The starting design is a 79-residue helical minibinder that rests its third and fourth helices against a helical face of the target, a bacterial RelE/ParE family toxin from a type II toxin-antitoxin system.

Target sequence: MRVELSAYVEPDLDEIAAYIAADHPARAVSFIDEIAERFKRIGENPRLYQVRPDIRPDMRLAVHGKYLIMFWILVDSVSIERVVHGSRNLVDLAYPEGHTGNA

Starting design: MTKKESLREAKKALKAGDNERTFQLLMSELIKAAGNPRARLLFRLLSKEKRKAIAAGDGTNEVSAETLQRYIDAIEAIQ

Predicted starting complex, target first:
């Protein structure tokens, strides 16, 4: 399936890469390469990943080291929503403060 | 200059204690390599290190020698 990235993914990855690069710039590069490969893998077999309805309906997680990739399966694509450290509050991240939740 | 020549000059400048010249040589190399996504990432990250050094307010506005060495190594390693 085609892989789409939400508007949150690039800032998420930049934050993680900057955190890693404080000590290891080369590792920040390899981490981004690993994540990009993982997105491709998710798109190939997205239904292999566990649904986590306790976080948000139809939300799925893929584990990558200490980080989690949060995504959904759409009609023709996989939407990657967030890439976050596993210690983060996943419910807060699955429901971003936003205007669509207002009504 | 080639990537190899630029990194040699950057290492020489770093050994001479010229952090600002080292930084400029690395940024110039990353700009030349901007067709490579890995080089674009290192450009953003090293730019952020420079902004942090300026924001530190200690008057030097310089990225540390240790940080510059790590970026030399990272630039040397990318394909």
């Amino acid at each position: 399936m085609r892989v789409e990235l939400s508007a949150y993914v690039e800032p998420d990855l930049d934050e993680i890469a900057a955190y890693i690069a404080a000590d290891h710039p080369a590792r920040a590069v390899s981490f981004i390469d690993e994540i990009a490969e993982r997105f491709k893998r998710i798109g190939e077999n997205p239904r292999l990943y566990q649904v986590r309805p306790d976080i948000r309906p139809d939300m799925r997680l893929a584990v990558h080291g200490k980080y989690l990739i949060m995504f959904w399966i759409l009609v023709d694509s996989v939407s990657i929503e967030r890439v976050v450290h596993g210690s983060r509050n996943l419910v807060d991240l699955a429901y971003p403060e936003g205007h669509t939740g207002n009504a | 200059m080639t990537k190899k020549e630029s990194l040699r000059e950057a290492k020489k400048a770093l050994k001479a204690g010229d952090n600002e010249r080292t930084f400029q040589l690395l940024m110039s190399e990353l700009i030349k390599a901007a067709g490579n996504p890995r080089a674009r990432l290192l450009f953003r990250l090293l730019s952020k290190e420079k902004r942090k050094a300026i924001a530190a307010g200690d008057g030097t506005n310089e990225v540390s020698a240790e940080t510059l060495q790590r970026y030399i190594d990272a630039i040397e390693a990318i394909q």

On binder helix 3, Leu41 lies against the target's Val29 and Ile32, Leu42 against Val29, Leu45 against Ala17, Ala18 and Ala21, and Lys48 against Ala18. Salt bridges flank this nonpolar patch: binder Arg44 pairs with target Asp14, and binder Arg38 with target Asp33. From helix 4, Arg70, Tyr71 and Ala74 gather around the target's Pro25, with Arg70 also hydrogen bonding to the backbone of target Asp23.

All structures and binding changes here are computed, and none has been checked by experiment. Each mutant is made from the baseline, the best design so far, and substitutions always refer to the binder.

## Mutant 1

What does K11R/R38H do to the starting design?

Result: It is predicted to bind better and becomes the baseline. Arg38 lay against target Val29 and formed a salt bridge with Asp33. His38 packs against both and hydrogen bonds to Asp33, so a compact ring may suit this spot better than a long, flexible chain. Position 11, on helix 1, stays clear of the target, though its share in the gain is unknown.

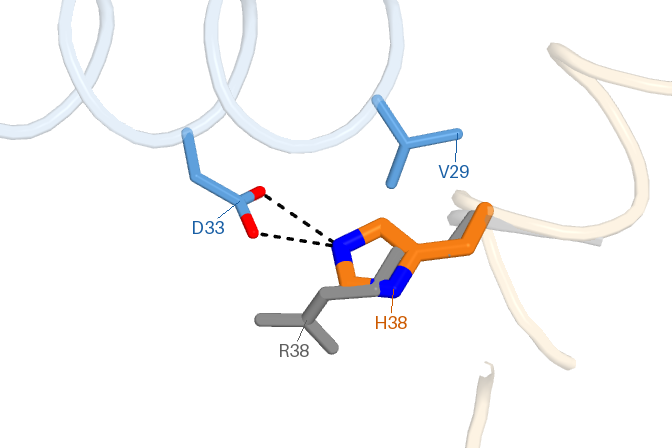
R38H beside target Val29 and Asp33, with the old side chain gray, the new one orange and target residues blue. The close-ups each come from a single predicted structure, whose polar contacts are dashed; a bond that most other predictions lack is treated as absent in the text.

## Mutant 2

How does R51K/E66K fare?

Result: The predicted effect is negative, and the baseline stands. Neither position 51 on helix 3 nor position 66 on helix 4 keeps a contact with the target, before or after, so the contacts leave this loss unexplained.

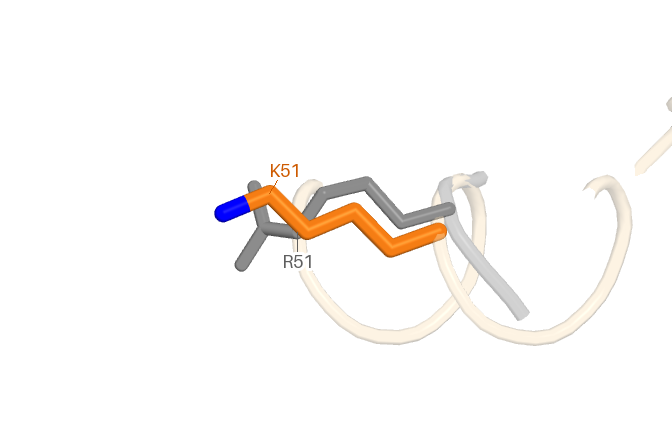
R51K, with no target residue near enough to draw.

## Mutant 3

What happens with L45M/R70E?

Result: A large predicted loss rules it out. No reliable binding pose emerges. Leu45 covered the target's alanine patch, which flexible methionine may fill less snugly. Arg70 bonded to the backbone of target Asp23, where glutamate lacks a side-chain donor and could be repelled by the nearby acid. Either substitution could be responsible.

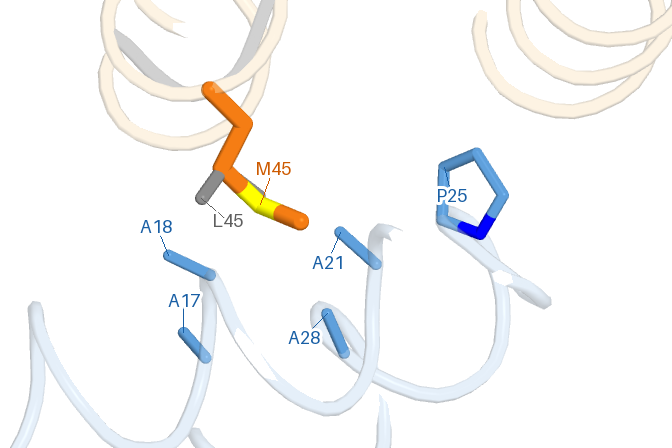
L45M laid onto the earlier design's pose, near target Ala17, Ala18 and Ala21.

## Mutant 4

What is the effect of L25I/E66K/R70N?

Result: This mutant is predicted to be advantageous, and all three substitutions enter the baseline. Asn70 gives up arginine's packing against target Asp23 but keeps the backbone hydrogen bond and the contact with Pro25. A short, neutral donor therefore seems sufficient. Binder positions 25, on helix 2, and 66 make no lasting contact. E66K also appeared in mutant 2, a predicted loss, so its own effect is unclear.

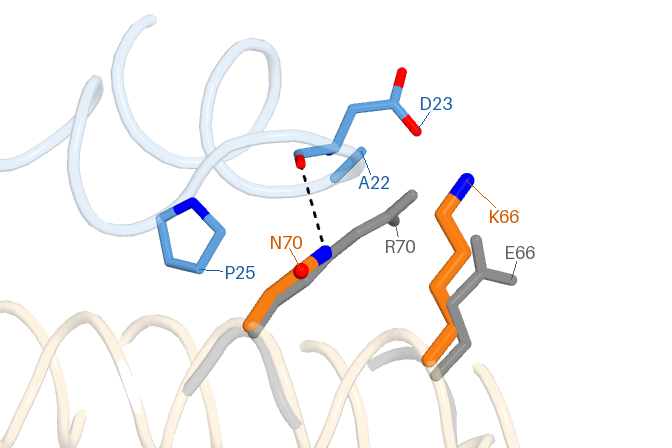
R70N and E66K, with target Ala22, Asp23 and Pro25.

## Mutant 5

Does L41M/K48H change predicted binding?

Result: It is predicted to bind far worse and is dropped. Met41 meets target Val29 and Ile32, as leucine did. Lys48 only grazes target Asp14 and Ala18 in this baseline, and His48 grazes Ala18 alone. Such small shifts hardly explain the loss, though leucine's shape or lysine's charge near Asp14 may matter.

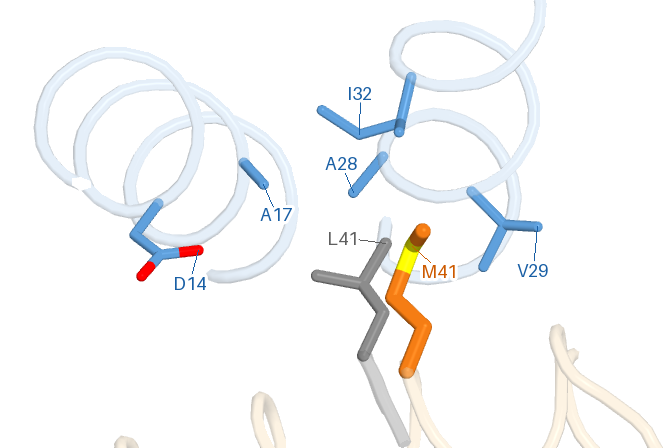
L41M near target Ala17, Val29 and Ile32.

## Mutant 6

What follows from L41W/A74I?

Result: The pair is predicted to be severely damaging and is not kept. The model cannot place the binder with confidence. Leu41 fitted against target Val29 and Ile32, and little Ala74 against Pro25 and Ala26. Both replacements add bulk where the helices meet, which may hold the surfaces apart.

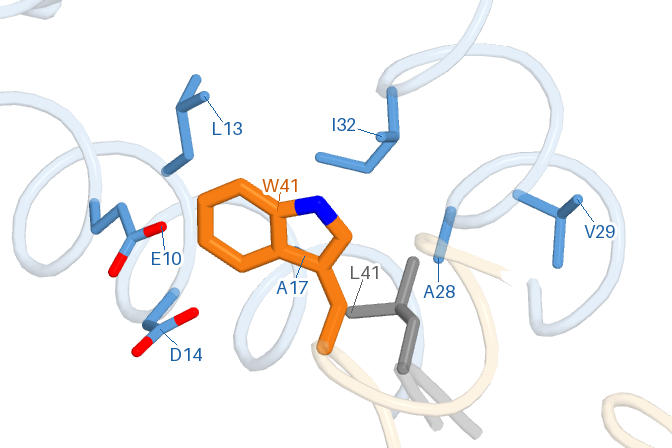
L41W among target residues including Ala17, Val29 and Ile32.

## Mutant 7

How does H38K/Y71I compare with the baseline?

Result: Its predicted effect is strongly negative, so the baseline stays. No dependable pose is found. The mutant removes both the histidine ring that engaged target Val29 and Asp33 and the tyrosine ring that rested on Pro25. Aromatic faces often pack well against proline, which isoleucine may fail to imitate, but the substitutions cannot be judged separately.

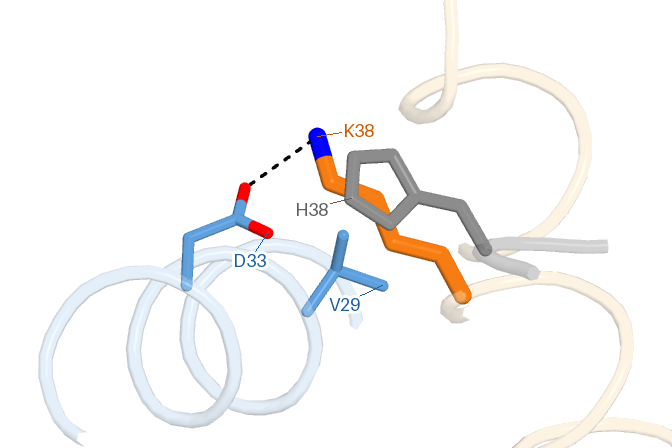
H38K beside target Val29 and Asp33.

## Mutant 8

What does K48Y/E49Y do?

Result: The mutant is predicted to bind much worse and is set aside. Its placement on the target is uncertain. Lys48 only brushed target Asp14 and Ala18, and its helix 3 neighbor Glu49 brushed Ala21 and Ala22. Large rings may fit this rim poorly, or the lost charges may matter more than those light contacts suggest.

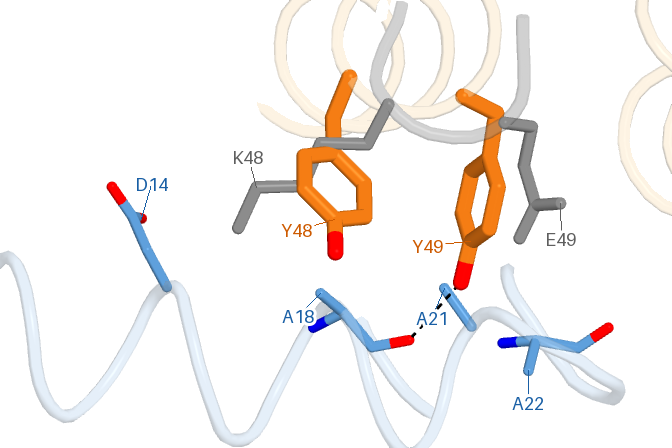
K48Y and E49Y near target Asp14, Ala18, Ala21 and Ala22.

## Mutant 9

What comes of L45I/A74Q?

Result: The predicted loss is large, and neither substitution is kept. No convincing pose remains. Isoleucine branches closer to the backbone than leucine and may cover target Ala17, Ala18 and Ala21 less well. Glutamine brings a longer, polar chain to where Ala74 met Pro25 and Ala26. As in mutant 6, crowding at position 74 is plausible but unproven.

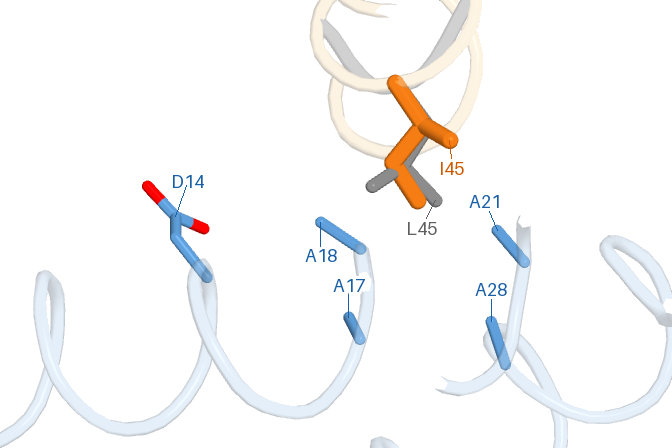
L45I laid onto the earlier design's pose, near target Ala17, Ala18 and Ala21.

## Mutant 10

How does L42W/R44K/N70M turn out?

Result: It is predicted to be highly damaging and is discarded. The complex cannot be modelled reliably. Tryptophan may overfill the place where Leu42 touched target Pro25 and Val29. Lysine keeps the charge of Arg44 but offers target Asp14 a different geometry. Methionine cannot supply the hydrogen bond that Asn70 gave the Asp23 backbone. Any of these could contribute.

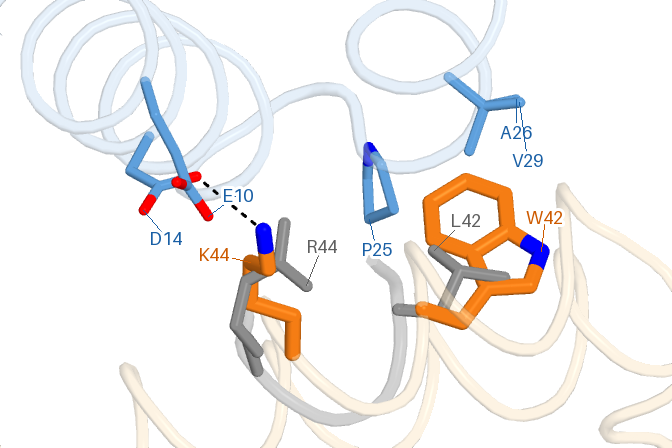
L42W and R44K, with target Asp14, Pro25 and Val29 among the residues drawn.

## Mutant 11

What is the effect of I31K/F43Y?

Result: A predicted gain makes this the new baseline. Neither position 31 on helix 2 nor position 43 on helix 3 holds a contact with the target, before or after. Both become more polar, which might suit the binder's own surface, but the contacts offer no explanation.

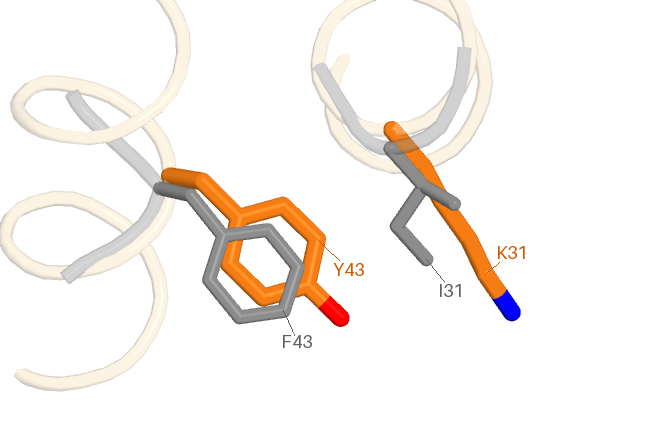
I31K and F43Y, with no target residue within drawing range.

## Mutant 12

What happens with R44E/I78K?

Result: The mutant is predicted to bind worse, leaving the baseline unchanged. Glu44 loses arginine's salt bridge to target Asp14, and binder Lys48 no longer packs against Ala18. Lys78, in the binder's terminal loop, just brushes target Val29, which isoleucine did not. The charge reversal opposite Asp14 is the likelier cause.

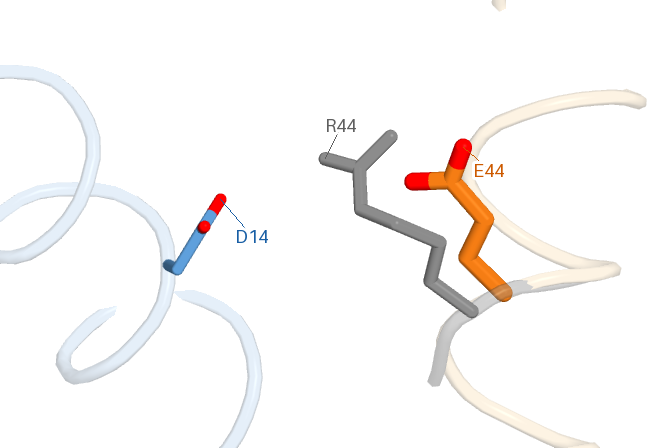
R44E opposite target Asp14.

## Mutant 13

How does L41A/L45K fare?

Result: The predicted effect is heavily negative, and the mutant is rejected. No trustworthy pose is obtained. Alanine is probably too short to replace Leu41 against target Val29 and Ile32. Lysine brings a charge to where Leu45 covered the target's alanines, whose side chains cannot pair with it.

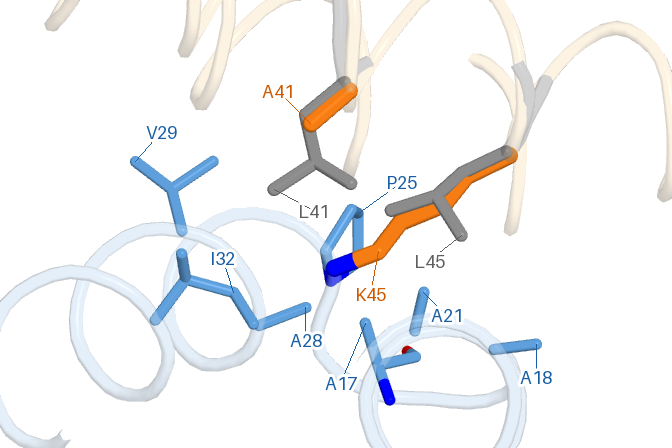
L41A and L45K laid onto the earlier design's pose, near target Ala17, Ala18, Ala21, Val29 and Ile32.

## Mutant 14

What does L41F/K48W do to predicted binding?

Result: It brings a large predicted loss and is not carried forward. Phe41 keeps leucine's contacts with target Val29 and Ile32 and adds Ala17 and Ala28. Trp48 only skims target Ala18, where lysine packed. Touching more residues is no guarantee of a better fit, although the loss could come from either position.

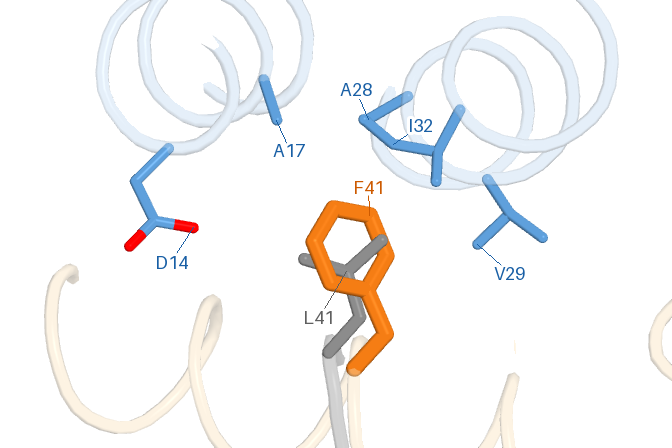
L41F near target Ala17, Ala28, Val29 and Ile32.

## Mutant 15

What follows from H38K/L45Y?

Result: It is predicted to bind far worse, so the baseline holds. Lys38 still touches target Val29 but trades histidine's packing and hydrogen bond with Asp33 for a salt bridge, much like the original arginine. Tyr45 covers the same alanines as leucine and adds a hydrogen bond to target Asp14. However, binder Leu41 loses its contact with Val29, suggesting that the new polar bonds come at the expense of nonpolar fit.

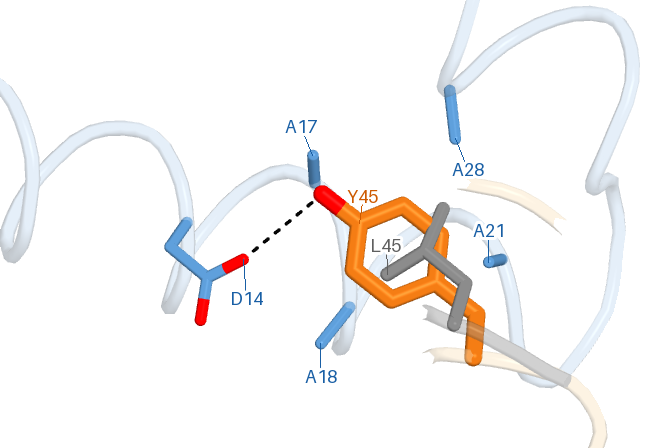
L45Y near target Asp14, Ala17, Ala18 and Ala21.

## Mutant 16

How does L41I/K48H/E49K compare?

Result: The combination is predicted to be very damaging and is not adopted. Ile41 meets target Val29 and Ile32 as leucine did. His48 only grazes Ala18, where lysine packed, and Lys49 loses glutamate's faint contact with target Ala21 and Ala22. The rim appears to loosen, but that seems too little to explain so large a loss.

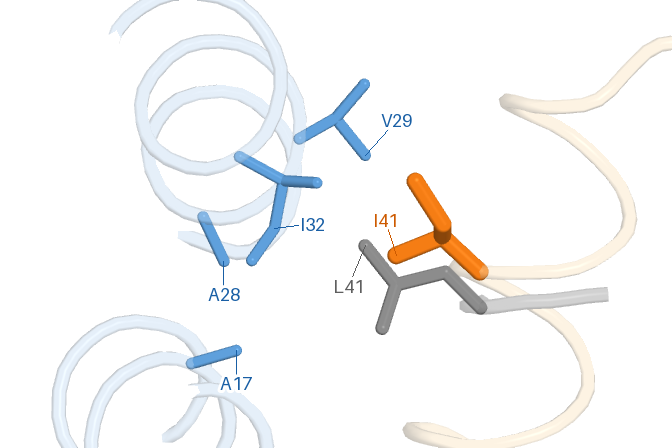
L41I near target Ala17, Ala28, Val29 and Ile32.

## The best design

Mutant 11 is the best overall. It carries K11R/L25I/I31K/R38H/F43Y/E66K/R70N, has a confidently modelled interface, and is predicted to bind far better than the starting design.

Final design: MTKKESLREARKALKAGDNERTFQILMSELKKAAGNPHARLLYRLLSKEKRKAIAAGDGTNEVSAKTLQNYIDAIEAIQ

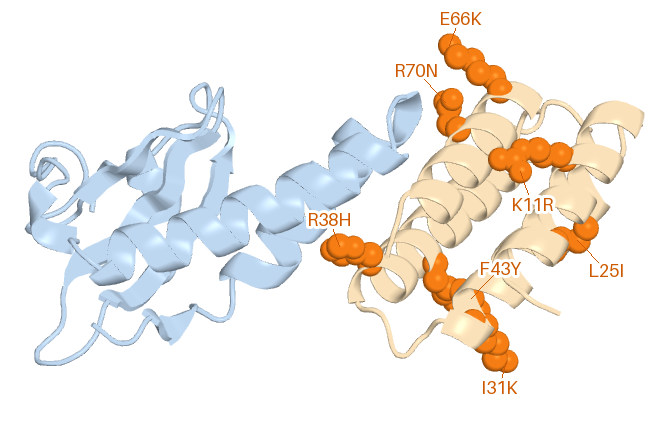
The final complex, with the target pale blue, the binder pale orange and side chains that differ from the start as orange spheres.

## What this target wants

The predictions favor medium-sized nonpolar side chains at the center: binder Leu41 against target Val29 and Ile32, Leu42 against Pro25 and Val29, and Leu45 across Ala17, Ala18 and Ala21. Around target Pro25, they favor aromatic Tyr71 and small Ala74.

At the edges, they favor His38 packing and hydrogen bonding with target Asp33, Arg44 pairing with Asp14, Lys48 beside Ala18, and a donor such as Asn70 for the Asp23 backbone.

Every mutant here changes several residues, so these preferences are inferences. With that caution, the predictions argue against replacing Leu41 or Leu45, even with similar side chains, enlarging positions 42 or 74, putting rings at 48, or placing acids at 44 or 70, opposite the target's aspartates.